Designing a nanobody against a pyridoxamine 5'-phosphate oxidase domain protein

The target was the pyridoxamine 5'-phosphate oxidase N-terminal domain-containing protein from a Chloroflexota bacterium.

Target sequence: MTPEERESFLREHRLAVVGVERKHAPPQLSPVYYVMDGDDLLISTTATRAKAKVIRHDARVSVCVLGEQEPFPYLTVYGRGRIEVDGAVDVMMRIGEAMTGNPLPESMRPAIEERAKAEQRVVLRVTPESFFP

Starting nanobody, numbered sequentially along the chain: QVQLQESGGGLVQSGGSLRLSCAASRNDVTFLIMGWYRQAPGNQRELVASISLTGRINYVDSVKGRFTISRDIAENTVYLQMNSLNPEDTAVYYCKGLAIDGSSIRFYWGKGTQVTVSS

The predicted pose of the binder on its target:
Amino acid sequence: MTPEERESFLREHRLAVVGVERKHAPPQLSPVYYVMDGDDLLISTTATRAKAKVIRHDARVSVCVLGEQEPFPYLTVYGRGRIEVDGAVDVMMRIGEAMTGNPLPESMRPAIEERAKAEQRVVLRVTPESFFP
Amino acid sequence: QVQLQESGGGLVQSGGSLRLSCAASRNDVTFLIMGWYRQAPGNQRELVASISLTGRINYVDSVKGRFTISRDIAENTVYLQMNSLNPEDTAVYYCKGLAIDGSSIRFYWGKGTQVTVSS
């Protein structure tokens, strides 16, 4: 896959599987939705979820971005994750746009803010270091 | 470990309808993509319809407007509503899913259910 094909693939898709390292077990895998911020992948997650706790101890992250149609192509991003405590509402709104194909109405923002607060949402930022293929 | 079980196949007259269901044996796995494939005698297995966890749906052209795929996420079940059936729809219909099962991701196939459309 060329760098241009890789960039296009990351922009075209939104479904991925995040893998985080576990000390004495195979990596933990979780389905996620993501959006791009420059070269970084942004994922909304909760501060109390196991993946957020693991990243604070071991920042290595794999993100397998999935094509959703036959023949189900994929791109694995190897990188480092960082938990950001701000910006979750904006990421949630951008993911909603990616899921629906349209920007979410700003009238939905107060409800999304309340949900983010109630669920203690944070942002997982993944900075790519390498790719497969 | 994860098993997919199809149901709802059978014999139906041309112009009729059938609804296929495919249930997973476990509710503690996440299916990223589920779909229906079919195989008529002498042919290769072909995609009929698929639905992803994001809600994206794809159909093969020959079934557009006649078939509707849907899923019940809580029940880990996928459905195929087949309307305006014709004899060319006669085939074994297979459920296929891509699932996360703990620390593994893999495809699973059902055993298939026969659909026969008489003229």

All structures and all effects of mutation were inferred from computer predictions, not measured.

The first candidate carried G102Y in the binder's CDR3 loop, and computed binding went down sharply. The glycine had only grazed target L29, and with tyrosine the nanobody could not be placed reliably on the target. The loop may have lacked room for a ring, or needed glycine's flexible backbone.

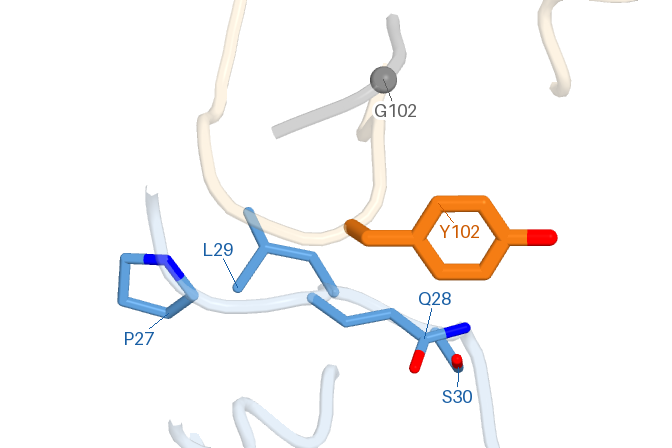
G102Y laid onto the earlier pose, with the old residue in gray, the new one in orange and target P27, Q28, L29 and S30 in blue. Here and below, any dashes link polar atoms that lie close in one sampled model; a bond that most other predictions lack is treated as absent in the text.

R56F, in CDR2, was predicted to improve binding over the starting design. Arginine had formed a salt bridge with target E68, but it also lay near the positive charge of target R14. Phenylalanine packed against target E68 and Q69, while binder L32 gained contact with target V17 and binder S103 with target P26. Relief of the repulsion and the added packing probably outweighed the lost salt bridge. The mutation was kept.

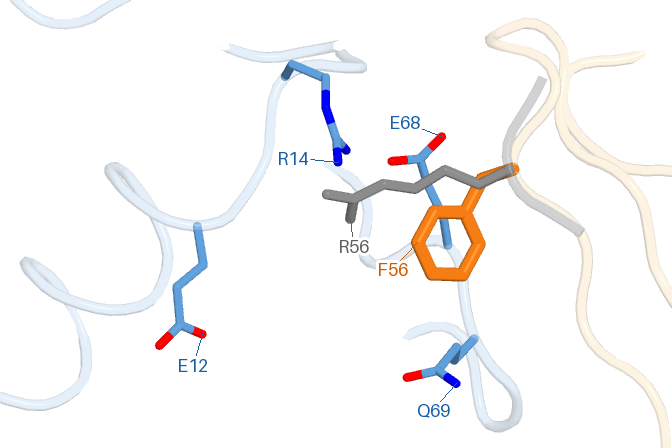
R56F beside target E12, R14, E68 and Q69.

With G102T added to the best design so far, predicted affinity was much lower. Where glycine had brushed target L29, threonine left no dependable model of the complex. Although much smaller than tyrosine, it branches next to the backbone and may have restricted the shape of the loop.

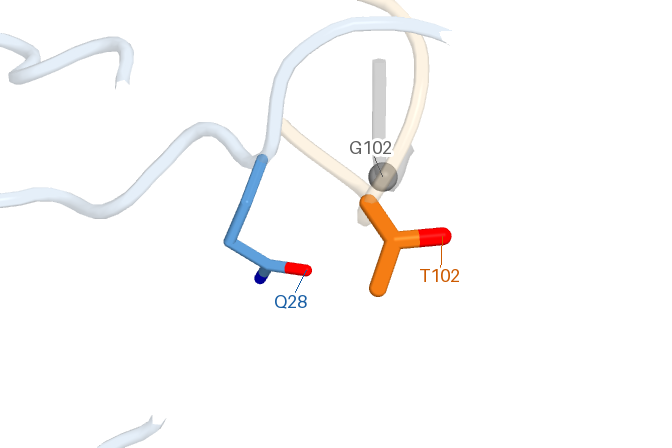
G102T near target Q28.

The next candidate, T54S in CDR2, was predicted to bind better and was carried forward. Threonine had packed against target L15, Y33 and M99 and hydrogen-bonded to target E68. Serine retained that bond and lay against target R14 and Y33. The hydroxyl therefore seemed to be the useful part, although the contacts did not show why removing the methyl group helped.

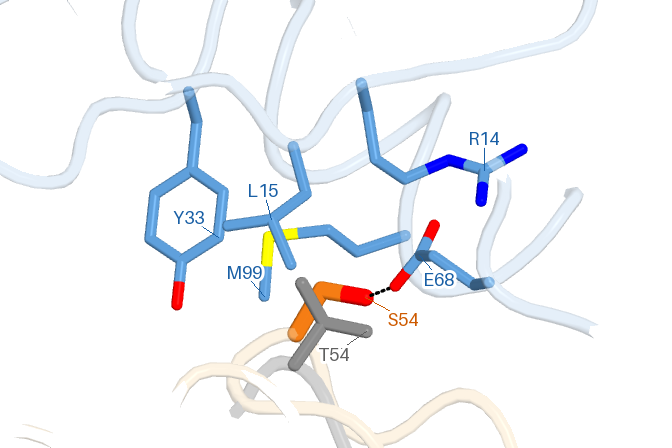
T54S among target R14, L15, Y33, E68 and M99.

Combining L98V and G102D in CDR3 was predicted to impair binding severely. Binder L98 had rested on target L66, with binder G102 at the edge of target L29, but the new complex was too uncertain to interpret. Valine shortened a hydrophobic side chain and aspartate put a charge near a nonpolar one, so either could have been responsible.

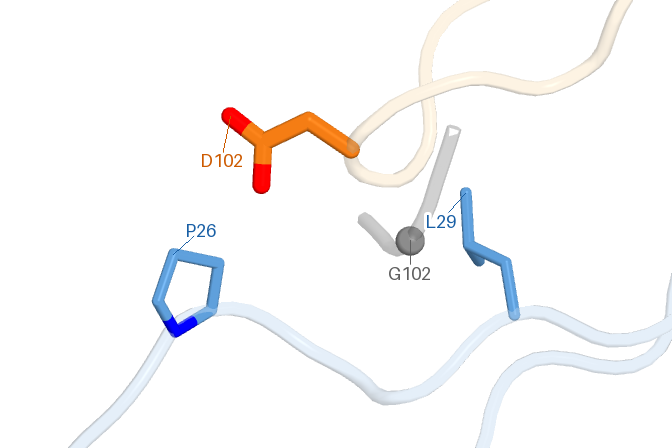
G102D laid onto the earlier pose, near target P26 and L29.

A candidate with L32R in CDR1 and S103V in CDR3 was far inferior by the score. Binder L32 had sat against a hydrophobic patch formed by target strand residues L15, V17 and L66, and binder S103 against target P26. No credible binding arrangement remained. Burying arginine's charge in that patch was a plausible cause, though its effect was not separated from that of valine.

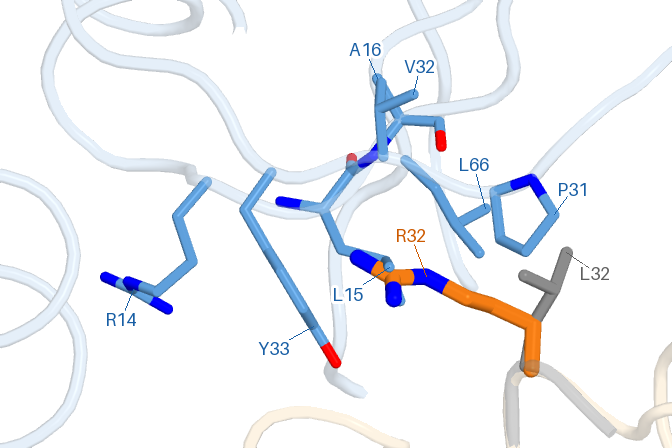
L32R superimposed on the earlier pose, with target residues including R14, L15, Y33 and L66.

Computed binding also went down steeply with L98Y alone. Leucine had made a nonpolar contact with target L66, whereas the tyrosine variant had no reliable position on the target. A rigid ring with a polar tip may have fitted poorly in the space that leucine filled.

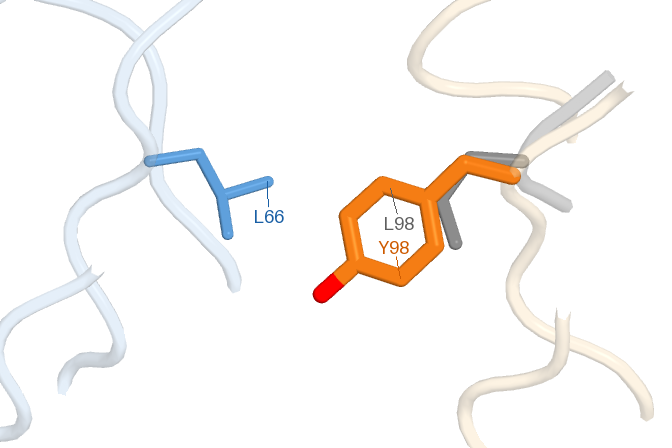
L98Y next to target L66.

Pairing L32K with S104A gave much lower predicted affinity. Binder L32 had contacted target L15, V17 and L66, while binder S104 scarcely reached target L29. The mutant complex could not be modelled with confidence. As with arginine, a charge in the hydrophobic patch was the likelier explanation, but alanine could also have disturbed CDR3.

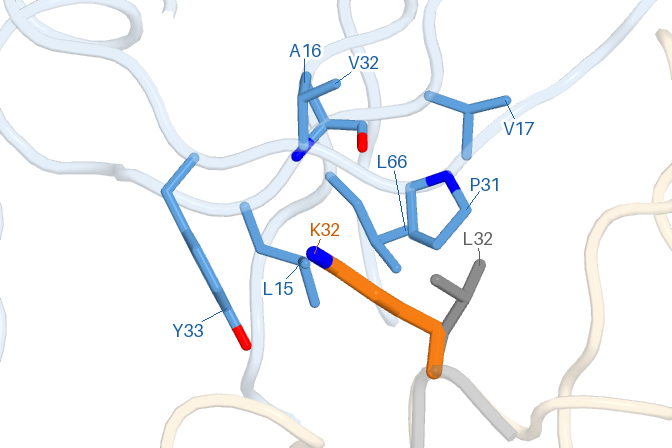
L32K laid onto the earlier pose, with target residues including L15, V17, P31 and L66.

The candidate bearing S50Y in CDR2 and I100M in CDR3 was predicted to bind far worse. Binder S50 had lain just within reach of target E68, and binder I100 had packed against target V17 and P31. With both replaced, the nanobody's placement became uncertain. Tyrosine may have crowded the interface, or flexible methionine may have fitted less snugly than branched isoleucine.

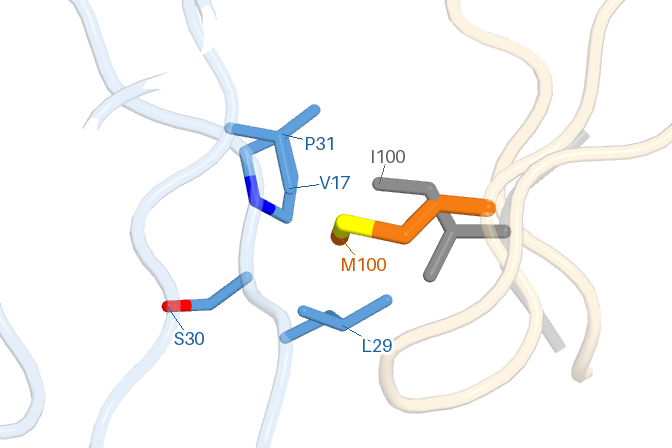
I100M superimposed on the earlier pose, beside target V17, L29, S30 and P31.

L53F, in CDR2, made computed binding go down by a large margin. Leucine had contacted target L15 and P31 and made a backbone hydrogen bond with target Y33. Phenylalanine touched all three, but the hydrogen bond disappeared. Binder L32 also lost target L15, although binder I100 gained target L29. The larger ring apparently shifted the interface, at a cost that its new contacts did not repay.

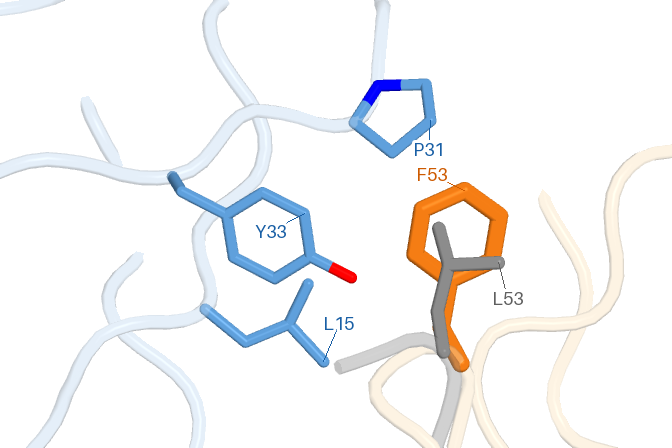
L53F against target L15, P31 and Y33.

G102S was predicted to impair binding greatly. Glycine's marginal contact with target L29 again gave way to an unreliable complex. Tyrosine, threonine and even small serine had now each fared badly alone, which suggested that this position needed a backbone conformation or a close approach available only to glycine.

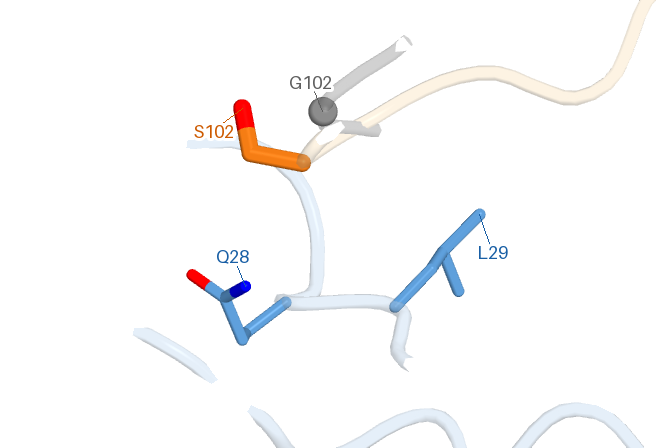
G102S near target Q28 and L29.

Together, N58L in CDR2 and S103E in CDR3 were far inferior by the score. Binder N58 had hydrogen-bonded to target Q69 and the backbone of target E68, and binder S103 had touched target P26. No trustworthy arrangement emerged for the pair. Leucine's side chain cannot make those bonds, which could explain the loss, but the new charge in CDR3 may have contributed.

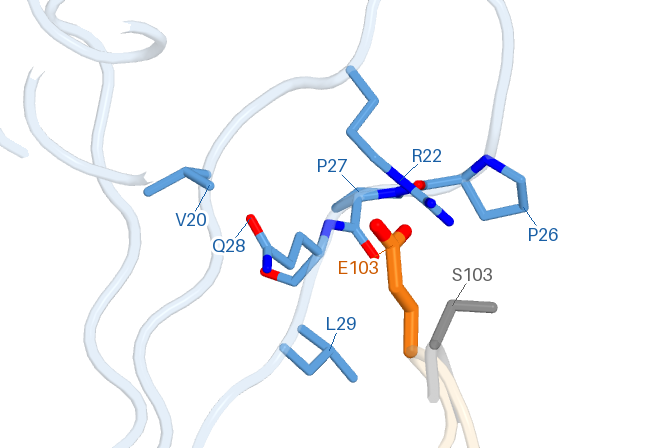
S103E laid onto the earlier pose, with target residues including R22, P26, P27 and L29.

Predicted affinity was higher with F107W in CDR3, and this candidate became the best design so far. Both aromatic side chains packed against target loop residue F72, with tryptophan offering a broader face. Binder I100 also gained contact with target L29, and binder G102 formed a hydrogen bond with the same residue, backbone to backbone. The larger ring may have helped seat the whole loop.

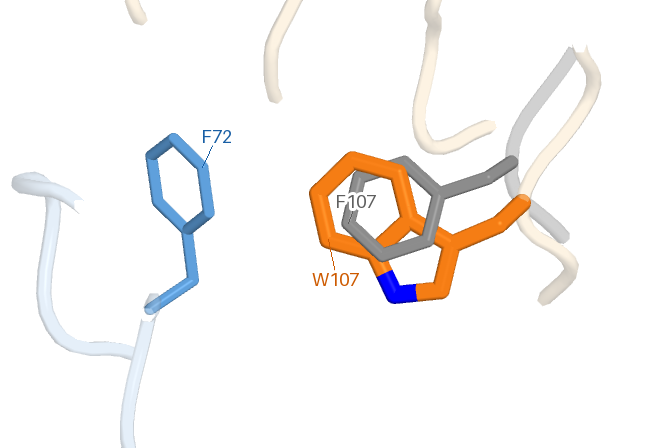
F107W beside target F72.

When L53A and S104D were introduced together, computed binding went down heavily. Binder L53 had packed against target L15 and made its backbone bond with target Y33, while binder S104 only skirted target L29. The variant could not be positioned reliably. Alanine would have removed much of the hydrophobic contact, although harm from the aspartate could not be excluded.

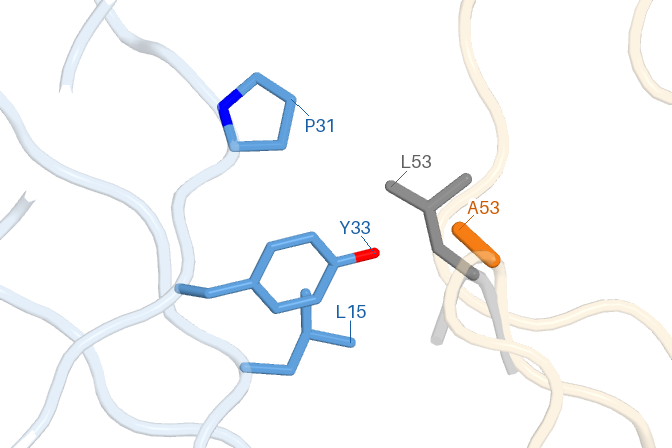
L53A superimposed on the earlier pose, near target L15, P31 and Y33.

The candidate combining F56L and S103P was predicted to bind better, and both mutations were kept. Leucine preserved phenylalanine's contact with target E68. Serine had by then only brushed target P26, P27 and L29, whereas proline packed against target P26. Binder L53 regained target P31, and the backbone bond between binder G102 and target L29 was lost. Proline may have stiffened CDR3 in a useful shape, but neither mutation was tested alone.

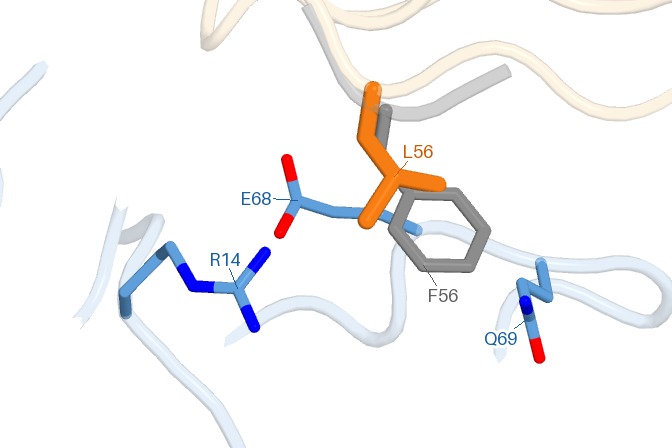
F56L beside target R14, E68 and Q69.

L32Y gave lower predicted affinity than the best design so far. Tyrosine kept leucine's contacts with target V17 and L66, added packing against target L15 and A16, and hydrogen-bonded to the backbones of target L15 and L66. Some packing was gained elsewhere too, but binder N58 lost its hydrogen bonds to target E68 and Q69, and binder I100 lost target V17. Accommodating the ring seemed to cost more across the interface than it gained locally.

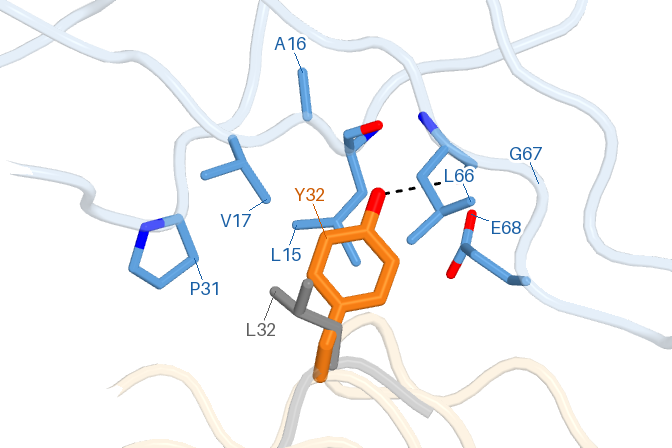
L32Y among target residues including L15, A16, V17 and L66.

The best design overall carried T54S, R56L (by way of phenylalanine), S103P and F107W. It was predicted to bind far better than the starting nanobody, and its interface was modelled with confidence.

Final sequence: QVQLQESGGGLVQSGGSLRLSCAASRNDVTFLIMGWYRQAPGNQRELVASISLSGLINYVDSVKGRFTISRDIAENTVYLQMNSLNPEDTAVYYCKGLAIDGPSIRWYWGKGTQVTVSS

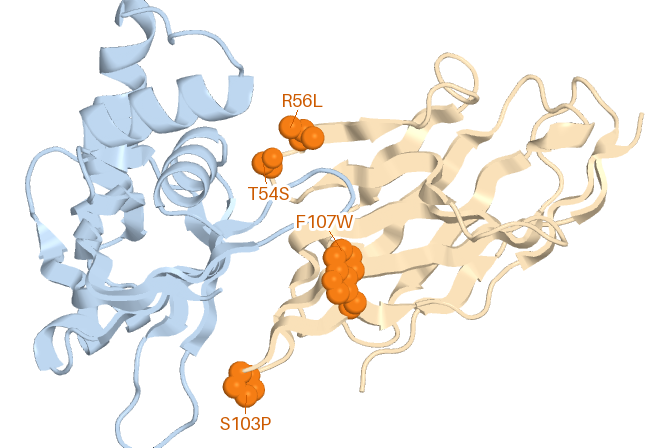
The final complex, with the target in pale blue, the binder in pale orange and the side chains that differ from the start as orange spheres.

Against the target's hydrophobic strands, the predictions favored medium-sized aliphatic side chains: binder L32 on target V17 and L66, binder L53 on target L15 and P31, binder L98 on target L66, and binder I100 on target V17 and L29 to P31. Along the target loop from E68 to E70, they favored hydrogen-bonding partners, supplied by binder S52, S54, N58 and framework Y37. They also preferred an uncharged, hydrophobic residue at binder position 56, near target R14, and tryptophan at 107 against target F72. Proline at binder position 103 suited target P26, at least in the company of binder L56.

The clearest changes to avoid in the binder were replacing G102 and putting aromatic rings at 53, 98 or, less severely, 32. Paired mutations gave weaker evidence against a charge at 32, shorter side chains at 53 or 98, and the loss of hydrogen bonding at 58.